The starting design is a 70-residue minibinder with three helices, set against primosomal replication protein N from Sutterellaceae.

Target sequence: MTETTKACGINTLAISGVVVEARELRYTPGGIPVWEGRLHHTAEVFEAGAVRKLEFDFPAIAFAEAALALAKTATGKAIQIKGFLSPRSVKTQRLVVHITEFKN

Starting binder sequence: SSSSEDFDGLSPAQLMIYLKASARMMVRSNGGEMKTSQFVRLARKMGFAEKVVRQLAAAFREVYGDDDDG

A model of the two together, with the target as the first chain:
Amino acid sequence: MTETTKACGINTLAISGVVVEARELRYTPGGIPVWEGRLHHTAEVFEAGAVRKLEFDFPAIAFAEAALALAKTATGKAIQIKGFLSPRSVKTQRLVVHITEFKN
Amino acid sequence: SSSSEDFDGLSPAQLMIYLKASARMMVRSNGGEMKTSQFVRLARKMGFAEKVVRQLAAAFREVYGDDDDG
Repeated sequence: MTETTKACGINTLAISGVVVEARELRYTPGGIPVWEGRLHHTAEVFEAGAVRKLEFDFPAIAFAEAALALAKTATGKAIQIKGFLSPRSVKTQRLVVHITEFKN
Repeated sequence: SSSSEDFDGLSPAQLMIYLKASARMMVRSNGGEMKTSQFVRLARKMGFAEKVVRQLAAAFREVYGDDDDG
């Protein structure tokens, strides 16, 4: 009998972006480092047999190890991230990208 | 900062999920296997506050199991 939480769905994403804003590293009341920023994404994707150009900014947040690593990343740097989507808080439908790992 | 809706949405269970993700990434970046004491030393070297080191160590043990690396 397996735990149902992990079997309920998939919430992972990979996306690239350029860091265009980064707040000064912050800490939760419990002392967990928190990085917040915005990334600018551009891509060409295939949809229904046609190429579409995508261009948009998205907000991103990271905690703990990822936050420390992102704090060392220069604004203007292109990165590839992995993470998941979540509402910014339990009270909103606004989504934020949680970055769990990234590479330059 | 001016944003107040922020990080208050993380329950203790959600925080543990993120700490587990951090532990996995820290271990992966160091060759894929670590004893608890090695992990704790790494967390301190990375500059985490001691209370966070303890939370990370708890997450590490949940992911990788206990060891006797006292």

In the binder's opening loop, F7 rests on target R26, V34, I61 and F63. Along helix 1, Y18 lies against target F63, F84 and H98, while S22, M25 and M26 gather around target E65. Farther on, binder F48, K51 and V52 cover the target's G30 to P33 stretch. Every structure and binding outcome here is a computed prediction, and none is measured.

## Variant 1: E5D and F7Y

Does the variant with E5D and F7Y bind more tightly or more loosely than the starting design? More tightly, the prediction says.

Both replacements sit in the opening loop. Position 5 stays acidic and has no lasting contact with the target. Y7 keeps phenylalanine's contacts with target I61 and F63 but gives up R26 and V34. Elsewhere, binder D8 and Y18 gain hydrogen bonds to the target backbone at V90 and I99, respectively, so the benefit may be indirect. Both replacements are carried forward.

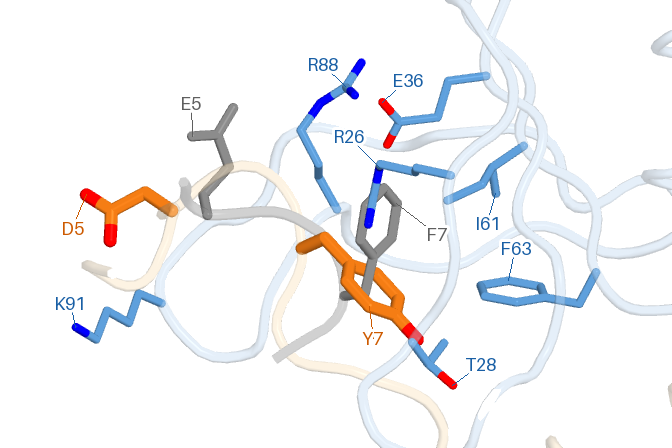
F7Y and E5D near target R26, I61 and F63, with old side chains in gray, new ones in orange and target residues in blue. In every panel, a dashed line is a polar contact in that particular model; some don't hold up in repeat predictions, and the text doesn't count them.

## Variant 2: Y7M and Y18S

Are Y7M and Y18S bad news for binding? Yes, predicted binding suffers badly.

Binder Y18 spreads its ring over a target patch that includes F63, F84 and H98, and hydrogen-bonds to H98 and the backbone of I61 and I99. Serine is probably too small to fill that space. However, the variant cannot be placed reliably on the target, and losing the ring at position 7 may also matter. Neither replacement is kept.

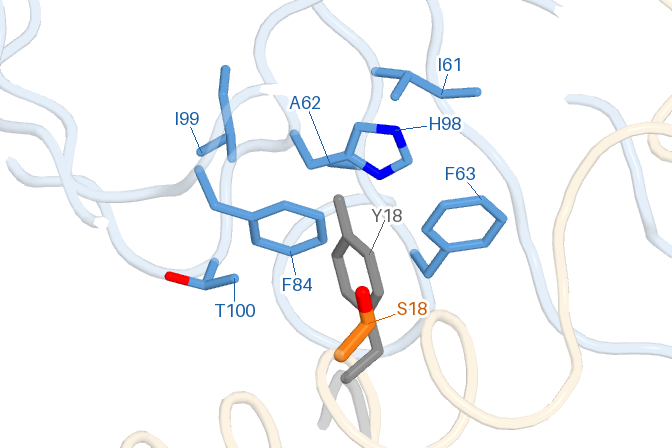
Y18S, with target I61, F63, F84, H98 and I99.

## Variant 3: Y18H and T36Y

Would the binder bind better or worse after Y18H and T36Y? Far better, as modelled.

H18 retains the packing against target F63, F84 and H98 and the hydrogen bond to H98, while shedding tyrosine's backbone bonds. A compact polar ring may fit this patch more comfortably. Position 36, in helix 2, does not engage the target before or after, making H18 the likelier cause, though the two are not tested apart. Both join the best design so far.

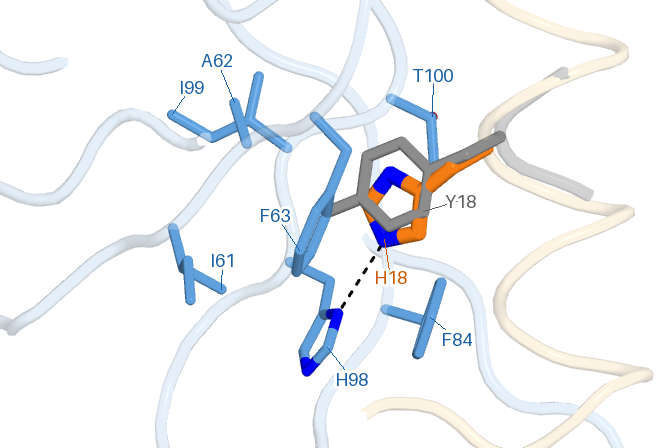
Y18H among target F63, F84, H98 and their neighbours.

## Variant 4: D8S and M46K

Does pairing D8S with M46K improve binding, or is it a liability? It improves predicted binding.

In helix 2, M46 only grazes target E65, whereas the positively charged K46 lies against it and forms a salt bridge. That plausibly outweighs the loop's loss, as S8 gives up aspartate's contacts with target S89 and V90. Binder Y7 also trades target I61 for T28. Both replacements are carried forward.

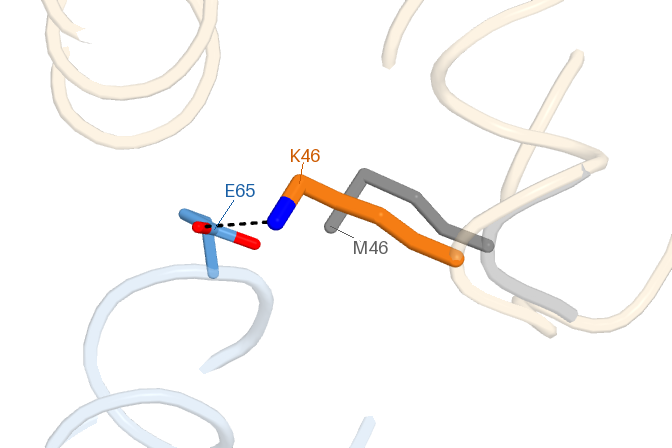
M46K beside target E65.

## Variant 5: Q14R and K46H

Are Q14R and K46H a help, a hindrance, or neither? A hindrance, by the prediction.

In helix 1, R14 preserves glutamine's packing on target F84 and its hydrogen bond to S86. H46, likely mostly uncharged, offers target E65 a hydrogen bond in place of the salt bridge, which may explain the decline. Binder S22 also loses its hydrogen bond to the backbone of target F63. The design keeps Q14 and K46.

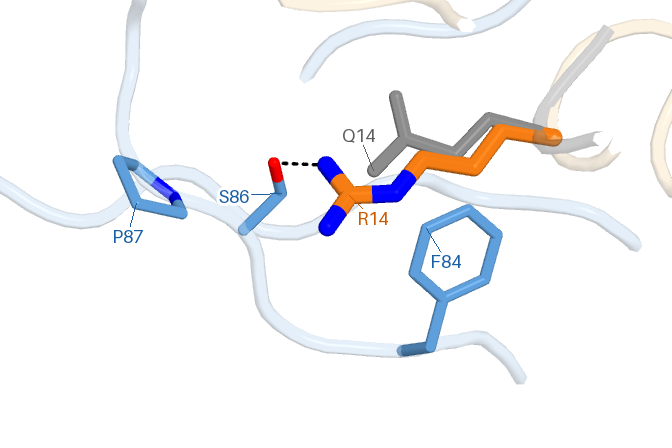
Q14R beside target F84, S86 and P87.

## Variant 6: S4E and Q14I

Would the variant with S4E and Q14I bind better or worse than the best design so far? Neither; it is computed to be about the same.

Loop position 4 has no settled partner in either form. I14 still leans on target F84, but its hydrocarbon side chain cannot hydrogen-bond to S86, suggesting that this bond is dispensable. Neither replacement is adopted.

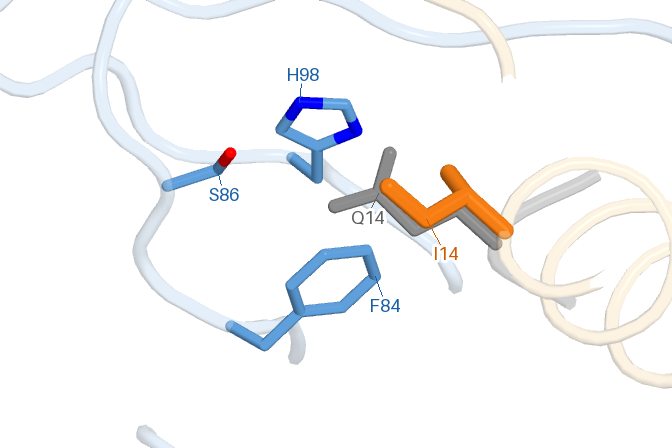
Q14I near target F84, S86 and H98.

## Variant 7: D5F and L19F

With D5F and L19F, does the binder hold on more tightly or more loosely? Neither; it is expected to bind about as well.

Unlike D5, F5 settles on the target, covering V34, E36, I61 and F63. In helix 1, F19 meets target I32 and A64, where leucine only brushes A64. Binder S22 loses its bond to the target F63 backbone, which might offset the added packing. The pair is set aside.

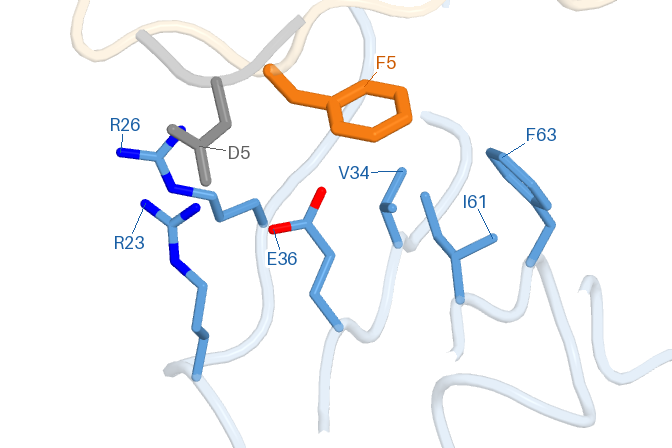
D5F with target V34, E36, I61 and F63.

## Variant 8: D5F and K51D

Is D5F bad news when it comes with K51D? No, the prediction is neutral.

F5 again finds a largely hydrophobic surface, here target R26, V34, I61 and F63. In helix 3, K51 rests against target G30, which the shorter aspartate hardly reaches. With different partners, then, D5F adds contact without an evident benefit. The best design so far is unchanged.

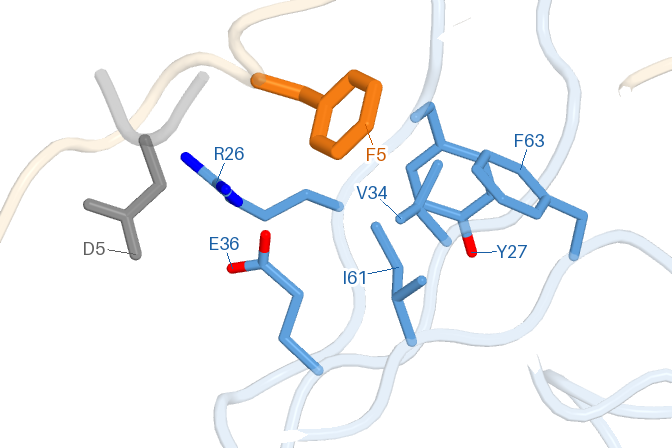
D5F near target R26, V34, I61 and F63, with the old binder laid onto the new pose.

## Variant 9: L15Y and H18V

Would binding be better or worse after L15Y and H18V? Far worse, according to the model.

Both sit in helix 1. Y15 touches target I32 just as leucine does. V18, however, keeps only target F63, losing F84 and H98 along with the hydrogen bond. A short, nonpolar branch seems unable to stand in for the histidine ring. Binder K46 also comes close to the like charge of target K72, and binder S22 loses its bond to target F63. Both replacements are dropped.

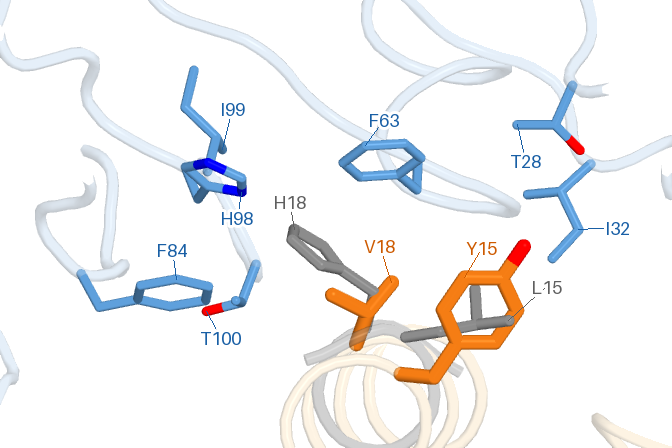
H18V and L15Y with target I32, F63, F84 and H98.

## Variant 10: K20H and V52Y

Do K20H and V52Y improve binding, or are they a liability? They are a large predicted liability.

Position 20, in helix 1, has no regular target contact either way. In helix 3, V52 fits against target G31 and I32, while the bulkier tyrosine lies on I32, P33 and A64. Binder F48 loses target P33, as though crowded out, and binder S22 and M25 lose target F63 and F102, respectively. This corner probably suits a small side chain, and the design retains K20 and V52.

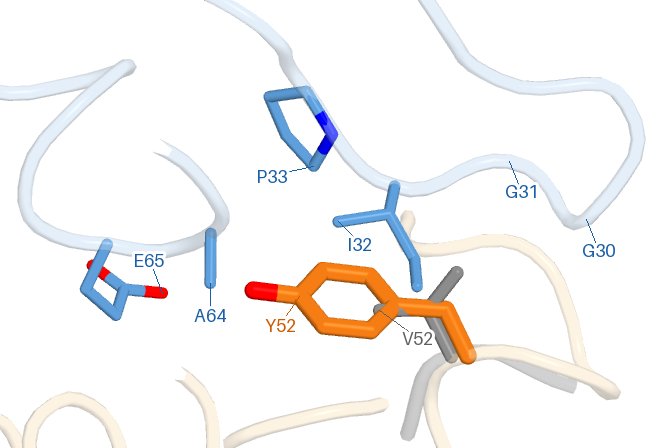
V52Y beside target G31, I32, P33 and A64.

## Variant 11: Y7W and H18F

What is the verdict on Y7W with H18F: help, hindrance, or neither? A severe hindrance to modelled binding.

W7 keeps tyrosine's contacts with target R26, T28 and V34 and adds E36, I61 and F63. F18 packs against the same residues as histidine but cannot hydrogen-bond to target H98, and binder Q14 slips off target F84. A ring alone may therefore be insufficient at position 18, although the bulky tryptophan could share the blame. Neither is kept.

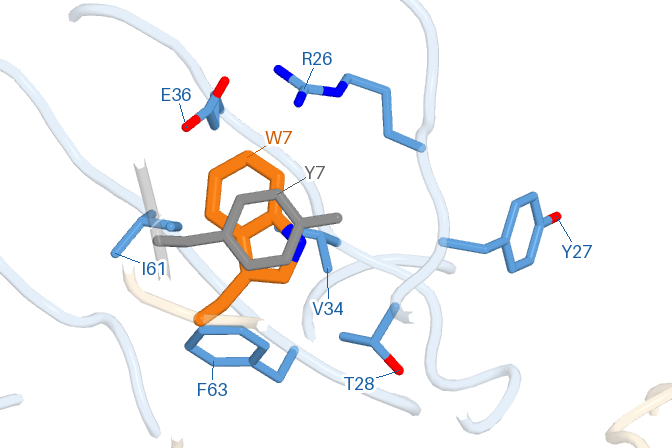
Y7W with target R26, T28, V34, E36, I61 and F63.

## Variant 12: Q14L and R28V

Would the variant with Q14L and R28V bind better or worse than the best design so far? Much worse, in the prediction.

These helix 1 replacements remove Q14's contacts with target F84 and S86 and R28's salt bridge to target E101. Neither new side chain finds a lasting partner, and the binder shifts on the target. Since isoleucine is tolerated at position 14, the lost charge at 28 is the stronger suspect. The variant is discarded.

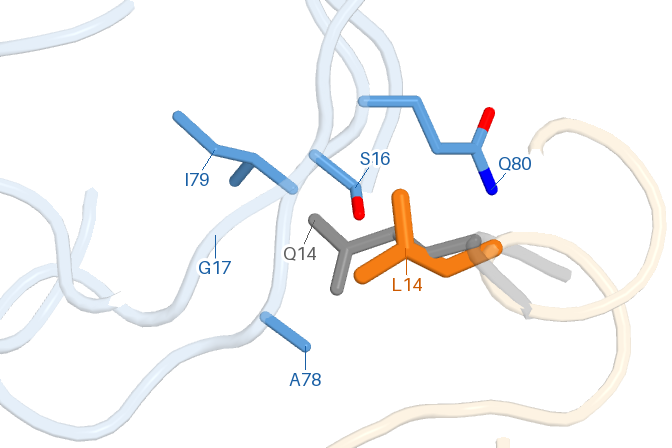
Q14L with target S16, G17, A78, I79 and Q80, the old binder laid onto the new pose.

## Variant 13: Q14I and A49P

Do Q14I and A49P make binding tighter or looser? Neither; computed binding stays about level.

I14 again keeps target F84 and forgoes the bond to S86. In the loop before helix 3, P49 gains a contact with target G31 that alanine lacks, while binder M25 loses target E101 and F102. These changes may roughly cancel, and neither replacement is carried forward.

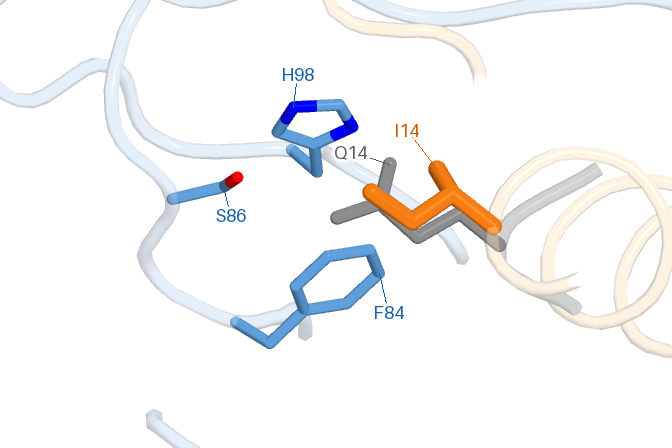
Q14I alongside target F84, S86 and H98.

## Variant 14: K20T and R28H

Do K20T and R28H spell trouble for binding? Yes, predicted binding falls sharply.

T20, like the lysine it replaces, stays off the target. H28 lacks arginine's reach and dependable positive charge, and the salt bridge to target E101 disappears, as does binder S22's bond to target F63. Together with variant 12, this points to R28, though an indirect role for K20 remains possible. Both original residues stay.

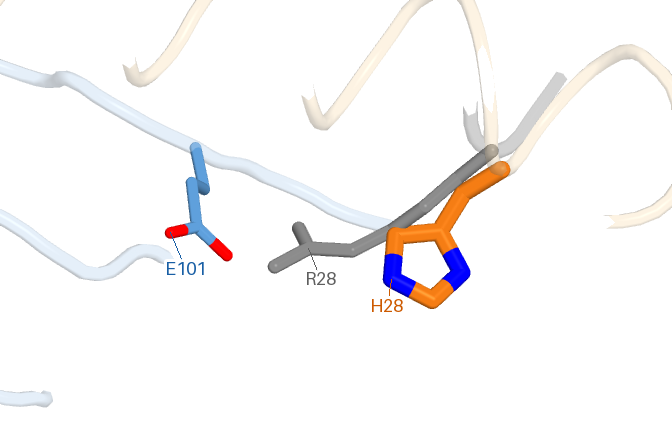
R28H near target E101.

## Variant 15: S8D and S29K

Would the binder do better or worse after S8D and S29K? Neither; its expected binding is similar.

Neither serine holds on to the target. The restored D8 touches target T28, and K29 in helix 1 forms a salt bridge with target E65. Because binder K46 already pairs with that glutamate, another lysine may have little to add. Both serines remain.

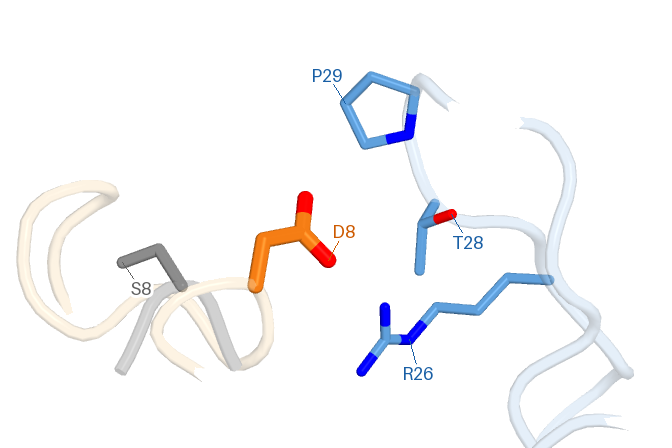
S8D near target R26, T28 and P29.

## Variant 16: S29K and F60Y

Is S29K with F60Y an improvement or a liability? Neither; it is modelled as neutral.

K29 again makes the salt bridge to target E65 that serine cannot, while position 60, in helix 3, stays out of the interface with either ring. This supports the idea that the glutamate is already well served. Neither replacement is taken up.

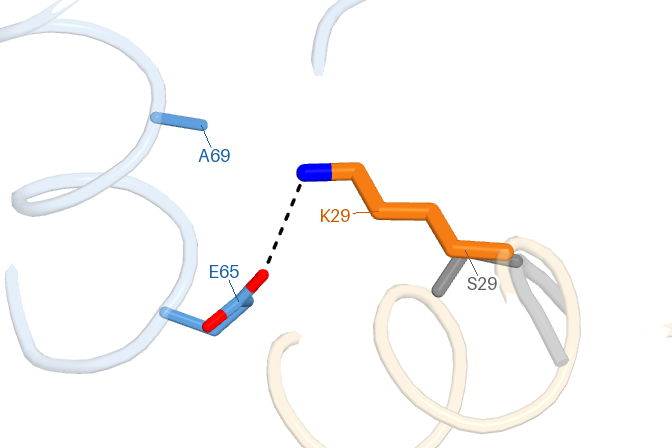
S29K beside target E65 and A69.

## Variant 17: A13E and Q14E

Do A13E and Q14E help binding, hinder it, or neither? Neither, really, as far as the prediction goes.

In helix 1, E13 just skims target T5, where alanine has no partner. E14, close to glutamine in shape, preserves the contact with target F84 and the hydrogen bond to S86. Binder D6 gains a salt bridge to target R26, with no apparent payoff. The best design so far stands.

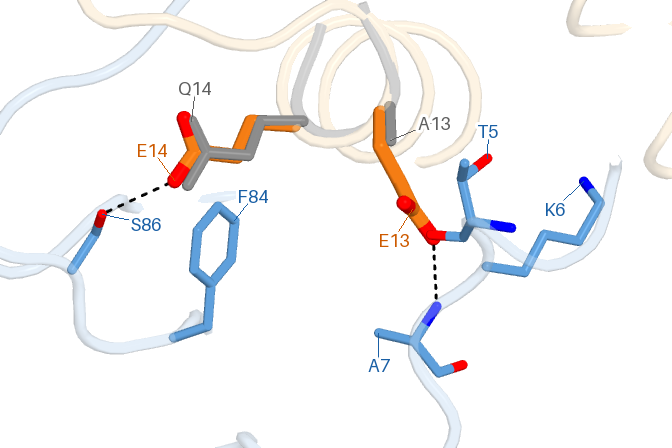
Q14E and A13E with target T5, K6, F84 and S86.

## Variant 18: S2A and S3T

Would the variant with S2A and S3T bind better or worse than the best design so far? Neither; the prediction is about the same.

At the binder's N-terminus, a glancing contact with target R26 passes from position 2 to position 3. Such mild changes at the fringe probably matter little, and neither is kept.

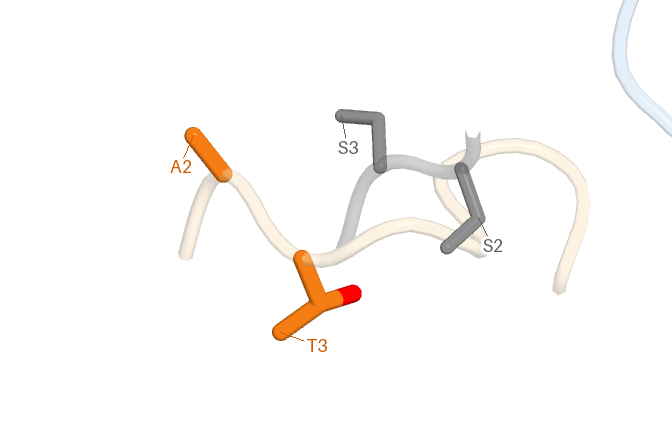
S2A and S3T, with the old binder laid onto the new pose and no target residue close enough to draw.

## What the predictions favor

The best design overall is variant 4, which carries E5D, F7Y, D8S, Y18H, T36Y and M46K and ranks far above the start in predicted binding.

Its sequence: SSSSDDYSGLSPAQLMIHLKASARMMVRSNGGEMKYSQFVRLARKKGFAEKVVRQLAAAFREVYGDDDDG

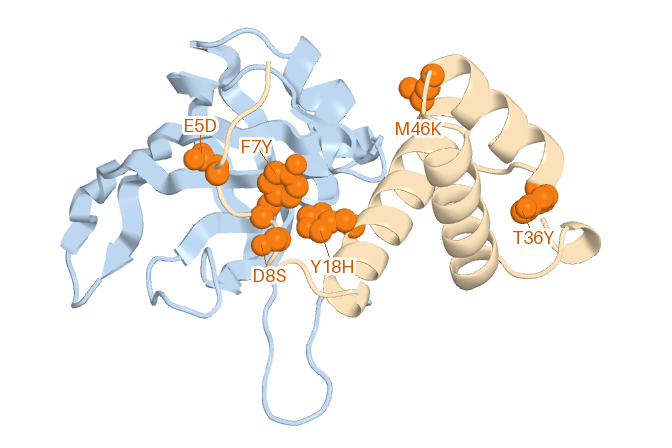
The whole final complex, with the target in pale blue, the binder in pale orange and side chains that differ from the start as orange spheres.

Helix 1 carries much of this confidently predicted interface. At binder position 18, the predictions favor a ring that both packs against target F63, F84 and H98 and hydrogen-bonds to H98, with histidine faring best. They also favor long, positive side chains facing the target's glutamates: K46 at E65, and R28, accompanied by R24, at E101. Because replacements come in pairs, these assignments remain inferences.

Around that core, binder Y7 covers target R26, T28 and V34, M25 and F48 supply hydrophobic packing, and the compact V52 fits target G31 and I32. Binder position 14 accepts glutamine, glutamate or isoleucine against target F84.

Extra packing from position 5 and another lysine at target E65 bring no predicted gain. The predictions argue against serine, valine or phenylalanine at binder position 18, a bulky ring at 52, and giving up the positive charge at 28 or 46.